Scientist: How does a minibinder grip a helical surface where hydrophobic side chains lie among charged and polar ones? It has to cover the former while leaving the latter with partners or water. That is the problem at this site on the bacterial transcription elongation factor GreA.

The target sequence is: MEKILLTRAGYEKLIRELEFLSQVERPQVVRDILEAAQEGRVEKNPDFQSALVQRRQLERRIRQLQQTLANAEVLVGSNLSADKVRFNARVRVVNLNTGQEREYKMVGPLEADAAAGHLSLASPLGKALLGRAVGDRLQVQTPRGMRLYQVLEIHREPV

The starting binder is: KKLSAREYLAKSIGNFLAYLYHKRLTRIYRRAGDPSLARINWFVARRHFLRAVRFYRKYRRAAAR

Structure prediction before any mutation:
């Protein structure tokens, strides 16, 4: 029951790690387990066994982060980092090369839906957006080349 | 759904390259003093390595036909 004092930057890094591991990485590990299990003979399947080990390590880290954050006391400043791009946020960006604006909802890779504007955090743009603030400019390498974006708005949604 | 041997090999190689990329990022962020981002990349790298091995095994089975 010991409280852990964190700077705001430290708290934000742990929140981002927890969100990435729980919302982006864990679904992909679970998918790998399910795919390996569909190949039959689970007890003797090295791919299934390796995926289970990976999941166990991931869950241990997630629990560790949850416990750390539950016991954390964050130094209160004039600004909270709630204005950073996070899982489940809606983010409006502009492509600085074309002037085209797009709004995305930041989701895990299993919930990605380009037609609905649901952008995977695992995608190049999603990774680049995670942790950014309004006004940040970012470069994203895509198969078609380098694209330049600027974050215009971030809107939080309840969990 | 079964893929061709060539498709499995391509998936194996792609995952191995992603593993190398994220492994390098793990080291970069560790040296830069960002252990959280290093841990993120470590988990991603390990998953890609495991997928590379899985697809290589599938490639070998498909190529043996």
């Amino acid at each position: 029951m010991e409280k852990i004092l964190l700077t705001r930057a430290g708290y934000e890094k742990l929140i981002r790690e927890l969100e990435f591991l729980s919302q982006v990485e864990r679904p992909q590990v679970v998918r790998d387990i399910l795919e390996a299990a569909q190949e039959g003979r689970v007890e003797k399947n090295p791919d299934f066994q390796s995926a289970l080990v990976q999941r166990r390590q991931l869950e241990r880290r997630i629990r560790q982060l949850q416990q750390t954050l539950a016991n954390a006391e964050v130094l209160v400043g004039s600004n909270l980092s709630a204005d950073k791009v996070r899982f489940n946020a809606r983010v409006r960006v502009v492509n600085l090369n074309t002037g085209q604006e797009r709004e995305y909802k930041m989701v895990g890779p299993l919930e990605a839906d380009a037609a609905a504007g649901h952008l995977s955090l695992a995608s190049p743009l999603g990774k680049a957006l995670l942790g950014r603030a309004v006004g940040d400019r970012l470069q994203v390498q895509t198969p078609r080349g380098m694209r330049l974006y600027q974050v215009l708005e971030i809107h939080r949604e309840p969990v | 759904k079964k893929l061709s041997a060539r498709e499995y090999l391509a998936k194996s190689i792609g995952n191995f390259l992603a593993y190398l990329y994220h492994k390098r990022l793990t080291r970069i962020y560790r040296r830069a003093g960002d252990p959280s981002l290093a841990r993120i990349n470590w988990f991603v790298a390990r998953r890609h390595f495991l997928r590379a091995v899985r697809f290589y095994r599938k490639y070998r089975r498909a190529a043996a036909r």

Colleague: The binder meets the site mainly through its second helix. All structures and binding effects here are computed, not measured. Each trial makes one or two swaps in the template, meaning the best design so far.

Scientist: Does the Ala32Gly variant retain less affinity than the starting binder?

Colleague: No, it is predicted to hold more, and it becomes the template. Position 32, in the binder's first helix, makes no lasting target contact with or without its methyl group. Elsewhere, binder Arg51 gains a hydrogen bond to target Gln28. Glycine's backbone freedom may allow a small adjustment, but that link is an inference.

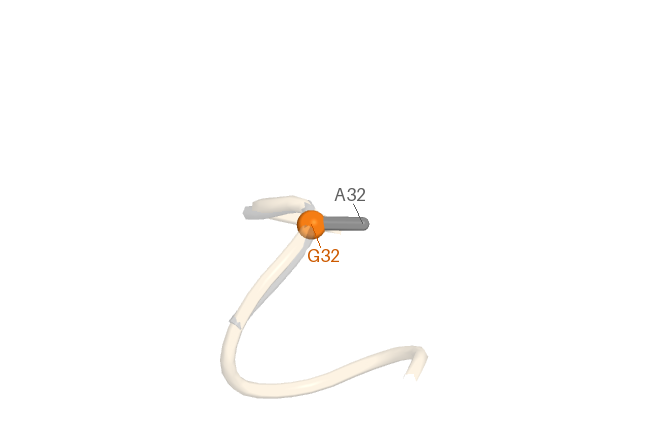
Ala32Gly, with no target residue close enough to draw; close-ups show the old side chain in gray, the new in orange and target residues in blue. Each close-up shows one of several predicted models, with close polar atoms joined by dashes; the text follows the consensus of the predictions, so the two can differ.

Scientist: Is Phe16Tyr with Leu37Ala favourable or unfavourable for binding?

Colleague: Strongly unfavourable in the prediction. Position 16, in the first helix, has no steady target contact as either residue. In the second helix, Leu37 rests against target Arg16, and alanine loses that contact. The binder shifts, and its Asp34 loses a salt bridge to the same arginine. This trial alone cannot divide the blame.

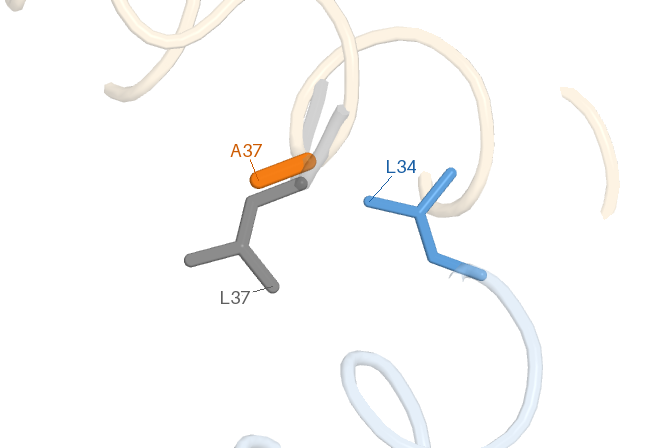
Leu37Ala with target Leu34, the old binder laid onto the new pose.

Scientist: What does Arg51Ala do to the binder's affinity?

Colleague: It lowers predicted affinity sharply. Arg51, in the second helix, forms a salt bridge with target Asp32 and a hydrogen bond to target Gln28, despite lying near the target's positive Arg31. With alanine, no reliable bound arrangement emerges. A methyl group can supply neither interaction, which probably outweighs any relief from charge repulsion.

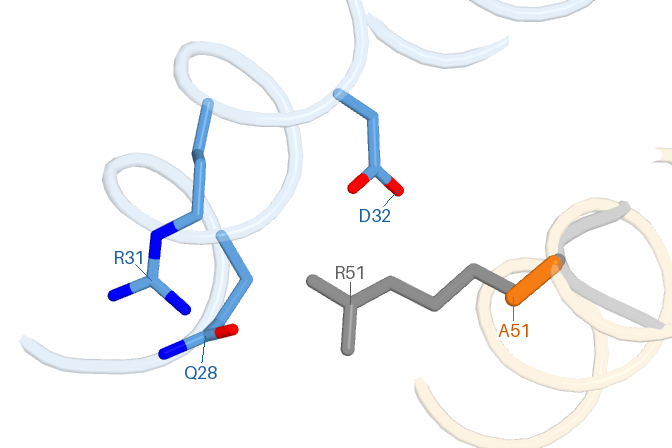
Arg51Ala laid onto the template's pose, with target Gln28, Arg31 and Asp32.

Scientist: Does Phe16Tyr alone make this a better or a worse binder?

Colleague: A far worse binder, as modelled. Neither ring keeps contact with the target, yet the pose moves and binder Arg51 loses its hydrogen bond to target Gln28. The added hydroxyl might disturb the binder's own packing, though the contacts don't establish that. This swap is damaging even without Leu37Ala.

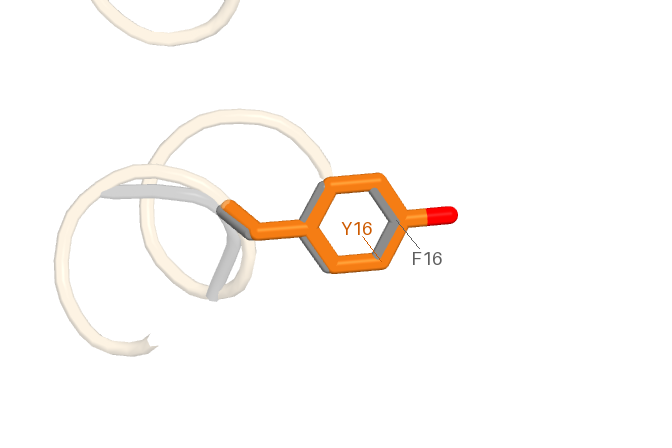
Phe16Tyr, the old binder laid onto the new pose, with no target residue near enough to draw.

Scientist: Does the variant with Leu50Ile and Arg54Asp retain less affinity than the template?

Colleague: Yes, it is expected to retain much less. On the second helix, Leu50 lies against target Ser50 and Gln54, while Arg54 forms salt bridges with target Asp32 and Glu35 and touches Asp47. The variant cannot be placed with confidence. Aspartate would plausibly be repelled by those acids, and isoleucine branches closer to the backbone than leucine, so either swap could contribute.

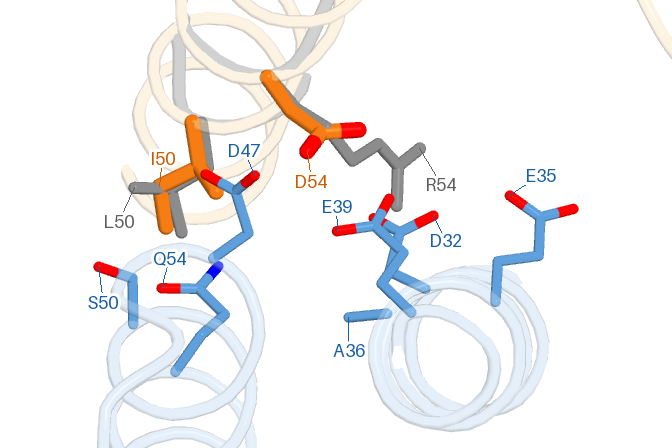
Arg54Asp and Leu50Ile on the template's pose, with target residues including Asp32, Glu35, Asp47, Ser50 and Gln54.

Scientist: State whether Ile40Thr is favourable or unfavourable.

Colleague: Very unfavourable, by computation. Ile40, in the second helix, sits against target Glu17 and Phe20. Threonine keeps both neighbours and adds target Leu21, while binder Asp34 loses its salt bridge to target Arg16. A smaller, polar side chain probably covers this largely hydrophobic patch poorly, even while touching it.

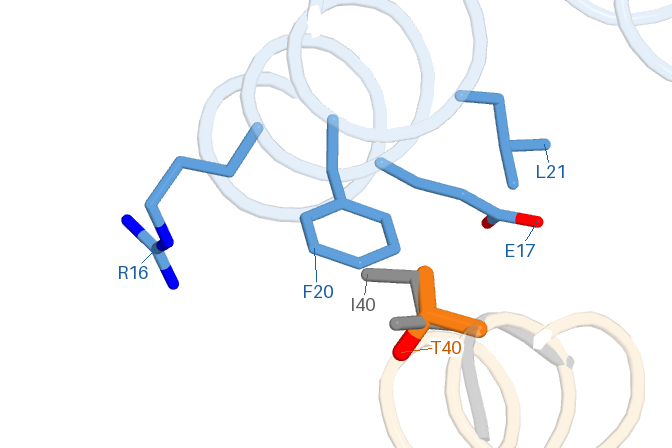
Ile40Thr with target Arg16, Glu17, Phe20 and Leu21.

Scientist: What do Ser36Arg and Arg54Val together do to affinity?

Colleague: They lower it greatly in the prediction. Ser36, early in the second helix, touches target Lys13 and hydrogen-bonds to Glu17, and binder Arg54 pairs with target Asp32 and Glu35. The variant has no dependable pose. A bulky arginine might crowd or repel Lys13, and valine cannot form salt bridges, but their effects aren't separated.

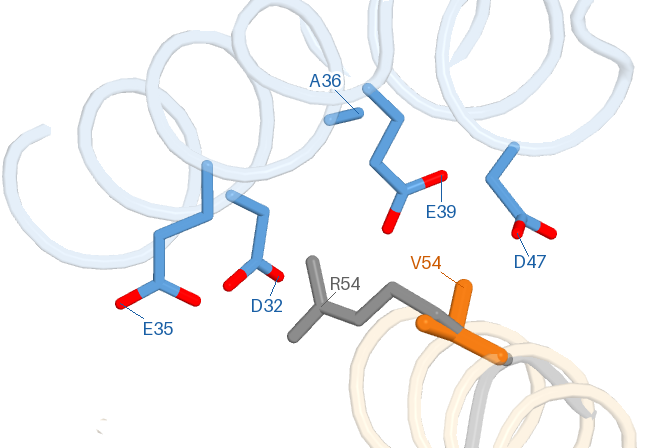
Arg54Val on the template's pose, with target Asp32, Glu35, Ala36, Glu39 and Asp47.

Scientist: Would you judge the binder better or worse with Phe43His and Val44Phe?

Colleague: Much worse, as predicted. Phe43, midway along the second helix, nestles among target Leu21, Glu25, Gln57, Leu58 and Arg61, with a backbone hydrogen bond to Gln54. Binder Val44 meets target Phe20. No convincing complex emerges after the swaps. Histidine may be too polar beside the leucines, phenylalanine too large at position 44, or both.

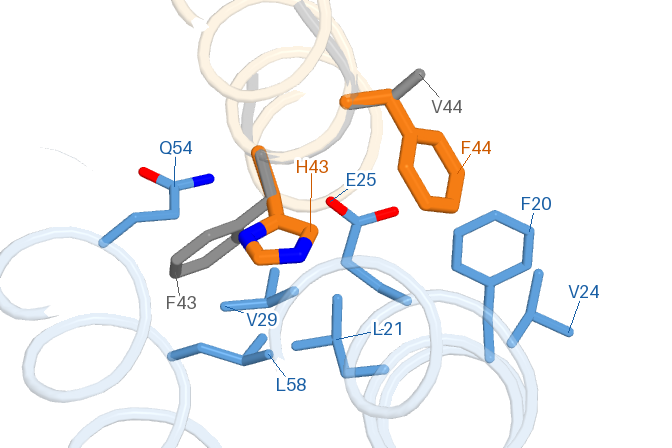
Phe43His and Val44Phe on the template's pose, with target residues including Phe20, Leu21, Glu25 and Leu58.

Scientist: Does the variant with Arg51His and Arg57His retain less affinity?

Colleague: Yes, far less is predicted. His51 hydrogen-bonds to target Asp32 but lacks arginine's salt bridge and its bond to target Gln28. Late in the second helix, Arg57 leans on target Pro46 and forms a salt bridge with Asp47, whereas His57 only grazes that aspartate. Shorter and mostly neutral, histidine seems a poor substitute at one or both positions.

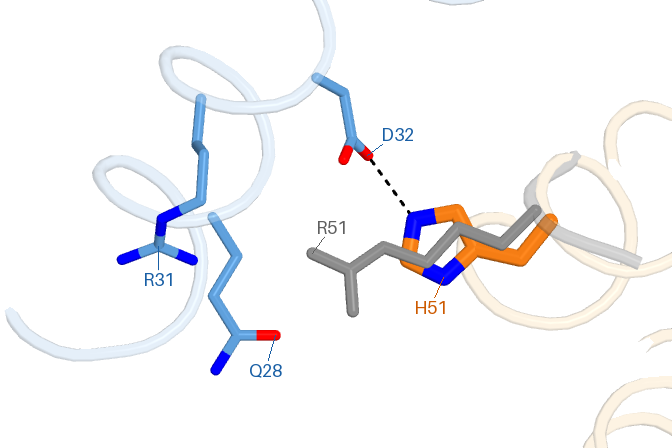
Arg51His with target Gln28, Arg31 and Asp32.

Scientist: Is Arg54Lys favourable or unfavourable?

Colleague: Strongly unfavourable, as modelled. Binder Arg54 bridges target Asp32 and Glu35, and with lysine the binder's placement becomes uncertain. Both residues are positive, so charge alone appears insufficient. Arginine's longer reach and broad guanidinium group may be what lets it engage both acids at once.

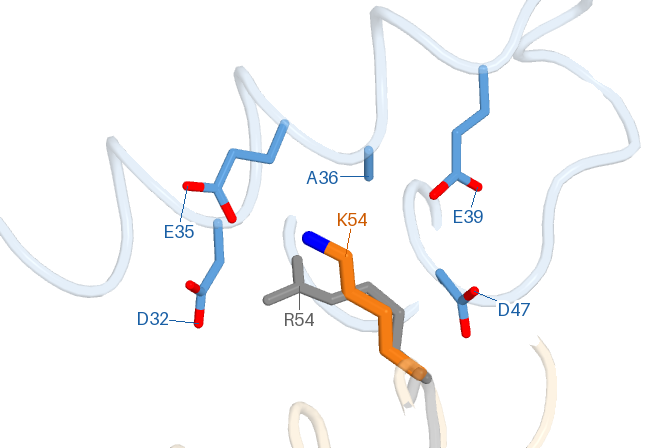
Arg54Lys on the template's pose, with target Asp32, Glu35, Ala36, Glu39 and Asp47.

Scientist: What does Leu37Asp do to affinity?

Colleague: It lowers predicted affinity. Aspartate gives up leucine's contact with target Arg16 and finds no steady partner, while binder Asp34 moves its salt bridge from target Arg16 to Lys13. Lost packing or the added negative charge could matter, but the contacts don't settle which.

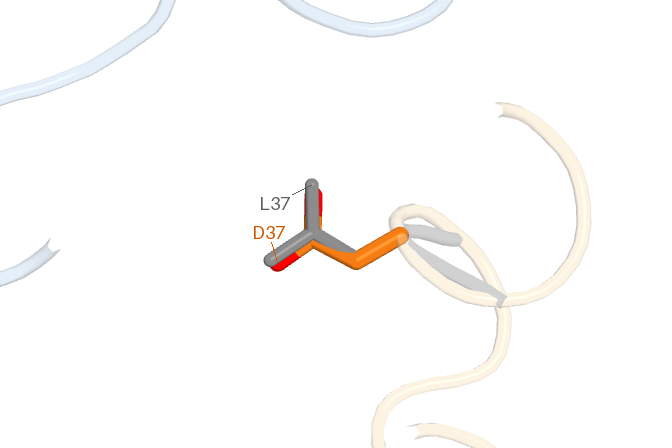
Leu37Asp, the old binder laid onto the new pose, with no target residue near enough to draw.

Scientist: Do Leu17Arg and Leu37Ala make a better or a worse binder?

Colleague: A better binder in the prediction, and both swaps join Gly32 in the template. Position 17, in the first helix, has no lasting target contact before or after. Ala37 loses leucine's contact with target Arg16, and binder Asp34 loses its salt bridge there too. The contacts don't explain the gain, and neither swap can be credited alone. Evidently, though, a design can improve without holding Arg16.

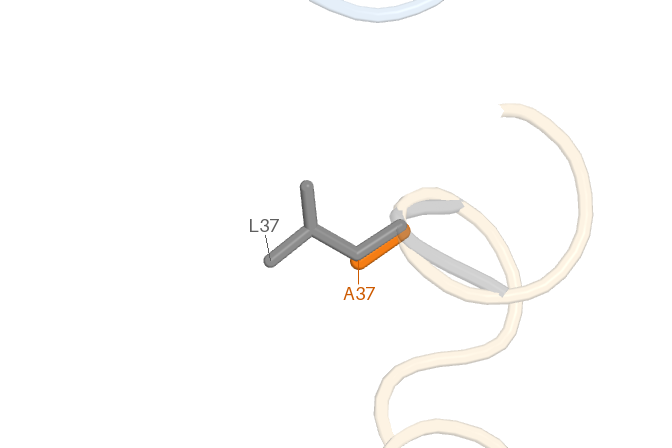
Leu37Ala, the old binder laid onto the new pose, with no target residue near enough to draw.

Scientist: Does the Arg46Gln variant retain less affinity than this new template?

Colleague: Yes, much less, by computation. Arg46, in the second helix, lies against target Gln54 and hydrogen-bonds to it. The glutamine variant yields no trustworthy pose. Glutamine can also form hydrogen bonds, so arginine's length or charge is probably what is missed.

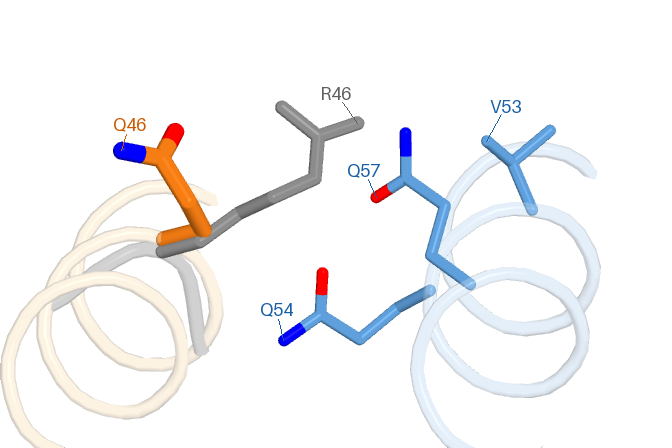
Arg46Gln on the template's pose, with target Val53, Gln54 and Gln57.

Scientist: State whether Phe43Ser with Arg51Asn is favourable or unfavourable.

Colleague: Heavily unfavourable, as predicted. The template's Phe43 fills the space by target Leu21 and Leu58, and its Arg51 engages target Gln28 and Asp32. The variant has no well-defined place on the target. Serine would leave that hydrophobic space largely empty, and asparagine is short and uncharged, so both are plausible causes.

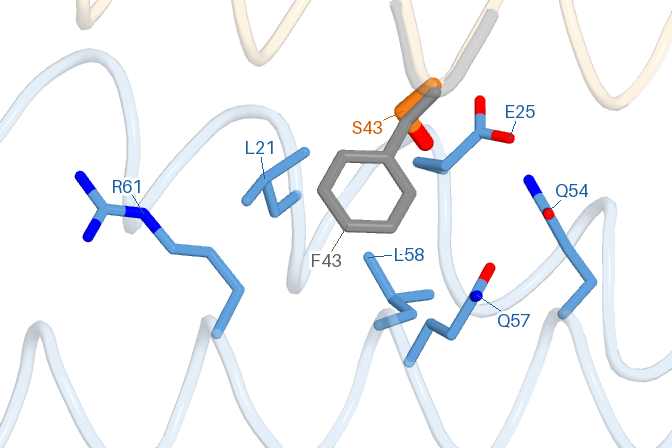
Phe43Ser on the template's pose, with target Leu21, Glu25, Gln54, Gln57, Leu58 and Arg61.

Scientist: What do Arg51Met and Arg57Lys do to affinity?

Colleague: They lower expected affinity steeply. Binder Arg51 and Arg57 form salt bridges with target Asp32 and Asp47 respectively, and the variant cannot be reliably positioned. Methionine offers length without charge, while lysine keeps the charge on a different tip. The earlier Arg51Ala result makes position 51 a suspect without clearing position 57.

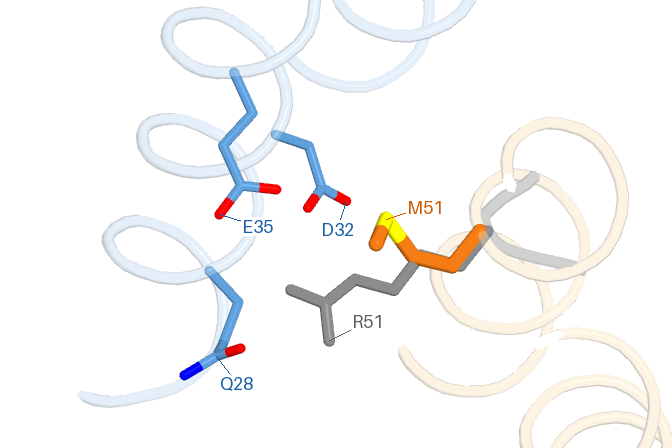
Arg51Met on the template's pose, with target Gln28, Asp32 and Glu35.

Scientist: Is the binder better or worse with Gly32Ala and Val44Ala?

Colleague: Far worse, as modelled. Position 32 still has no steady target contact. Binder Val44 rests on target Phe20, whereas Ala44 leaves that ring and merely brushes target Glu25. Lost hydrophobic packing may hurt, but the pair also undoes the earlier helpful glycine swap, so Val44Ala cannot take all the blame on this evidence.

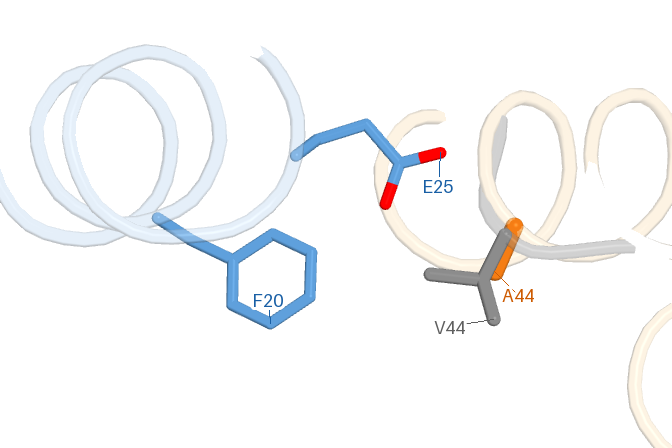
Val44Ala with target Phe20 and Glu25.

Scientist: Does the Ile40Leu variant retain less affinity than the template?

Colleague: Yes, it is predicted to retain far less. Both residues contact target Glu17 and Phe20, so the partners alone don't explain it. Leucine keeps the hydrophobicity but moves the branch, while threonine keeps the branch point but is smaller and polar. Together they suggest that position 40 needs both isoleucine's shape and its nonpolar bulk.

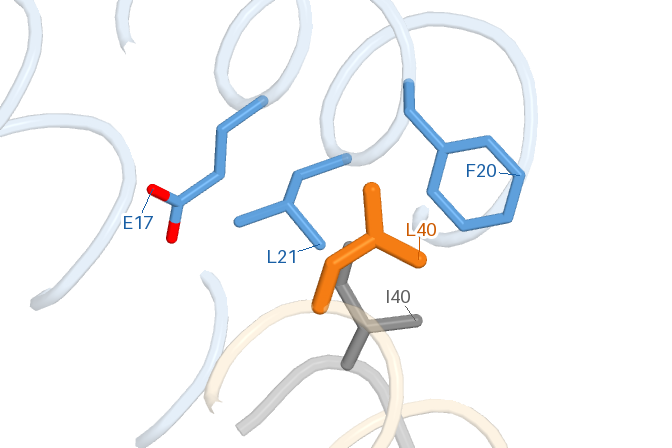
Ile40Leu with target Glu17, Phe20 and Leu21.

Scientist: Which design is best overall?

Colleague: The one carrying Leu17Arg, Ala32Gly and Leu37Ala. It is predicted to bind far better than the start, with a confidently modelled interface, although none of those three residues steadily touches the target.

Its sequence is: KKLSAREYLAKSIGNFRAYLYHKRLTRIYRRGGDPSAARINWFVARRHFLRAVRFYRKYRRAAAR

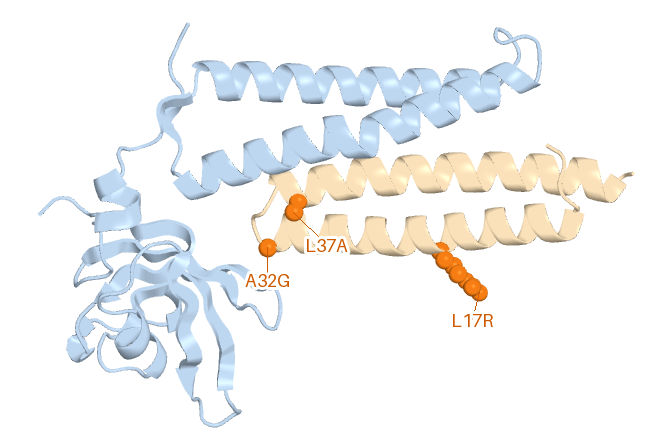
The whole final complex, with the target pale blue, the binder pale orange and side chains that differ from the start as orange spheres.

Scientist: So what does this target want from a binder?

Colleague: The predictions favor a helix that combines a closely fitted hydrophobic patch with a run of arginines. Binder Ile40 and Val44 cover target Phe20, and binder Phe43 sits by target Leu21 and Leu58. Binder Arg46 reaches target Gln54, Arg51 reaches target Gln28 and Asp32, Arg54 spans target Asp32 and Glu35, and Arg57 pairs with target Asp47.

Single swaps support the binder's Ile40, Arg46, Arg51 and Arg54, while the case for its Phe43, Val44, Arg57 and small, hydrogen-bonding Ser36 rests on paired swaps. Its Arg39, Arg47 and Lys58 form salt bridges with target Glu17, Glu25 and Glu39 respectively, but remain untested.

The predictions argue against removing or reversing the positive charges facing the target's acids, and against making the hydrophobic patch more polar or changing its shape. They also favor keeping binder Phe16, away from the interface. Even close substitutes, such as lysine at position 54 or leucine at position 40, carry a large predicted cost.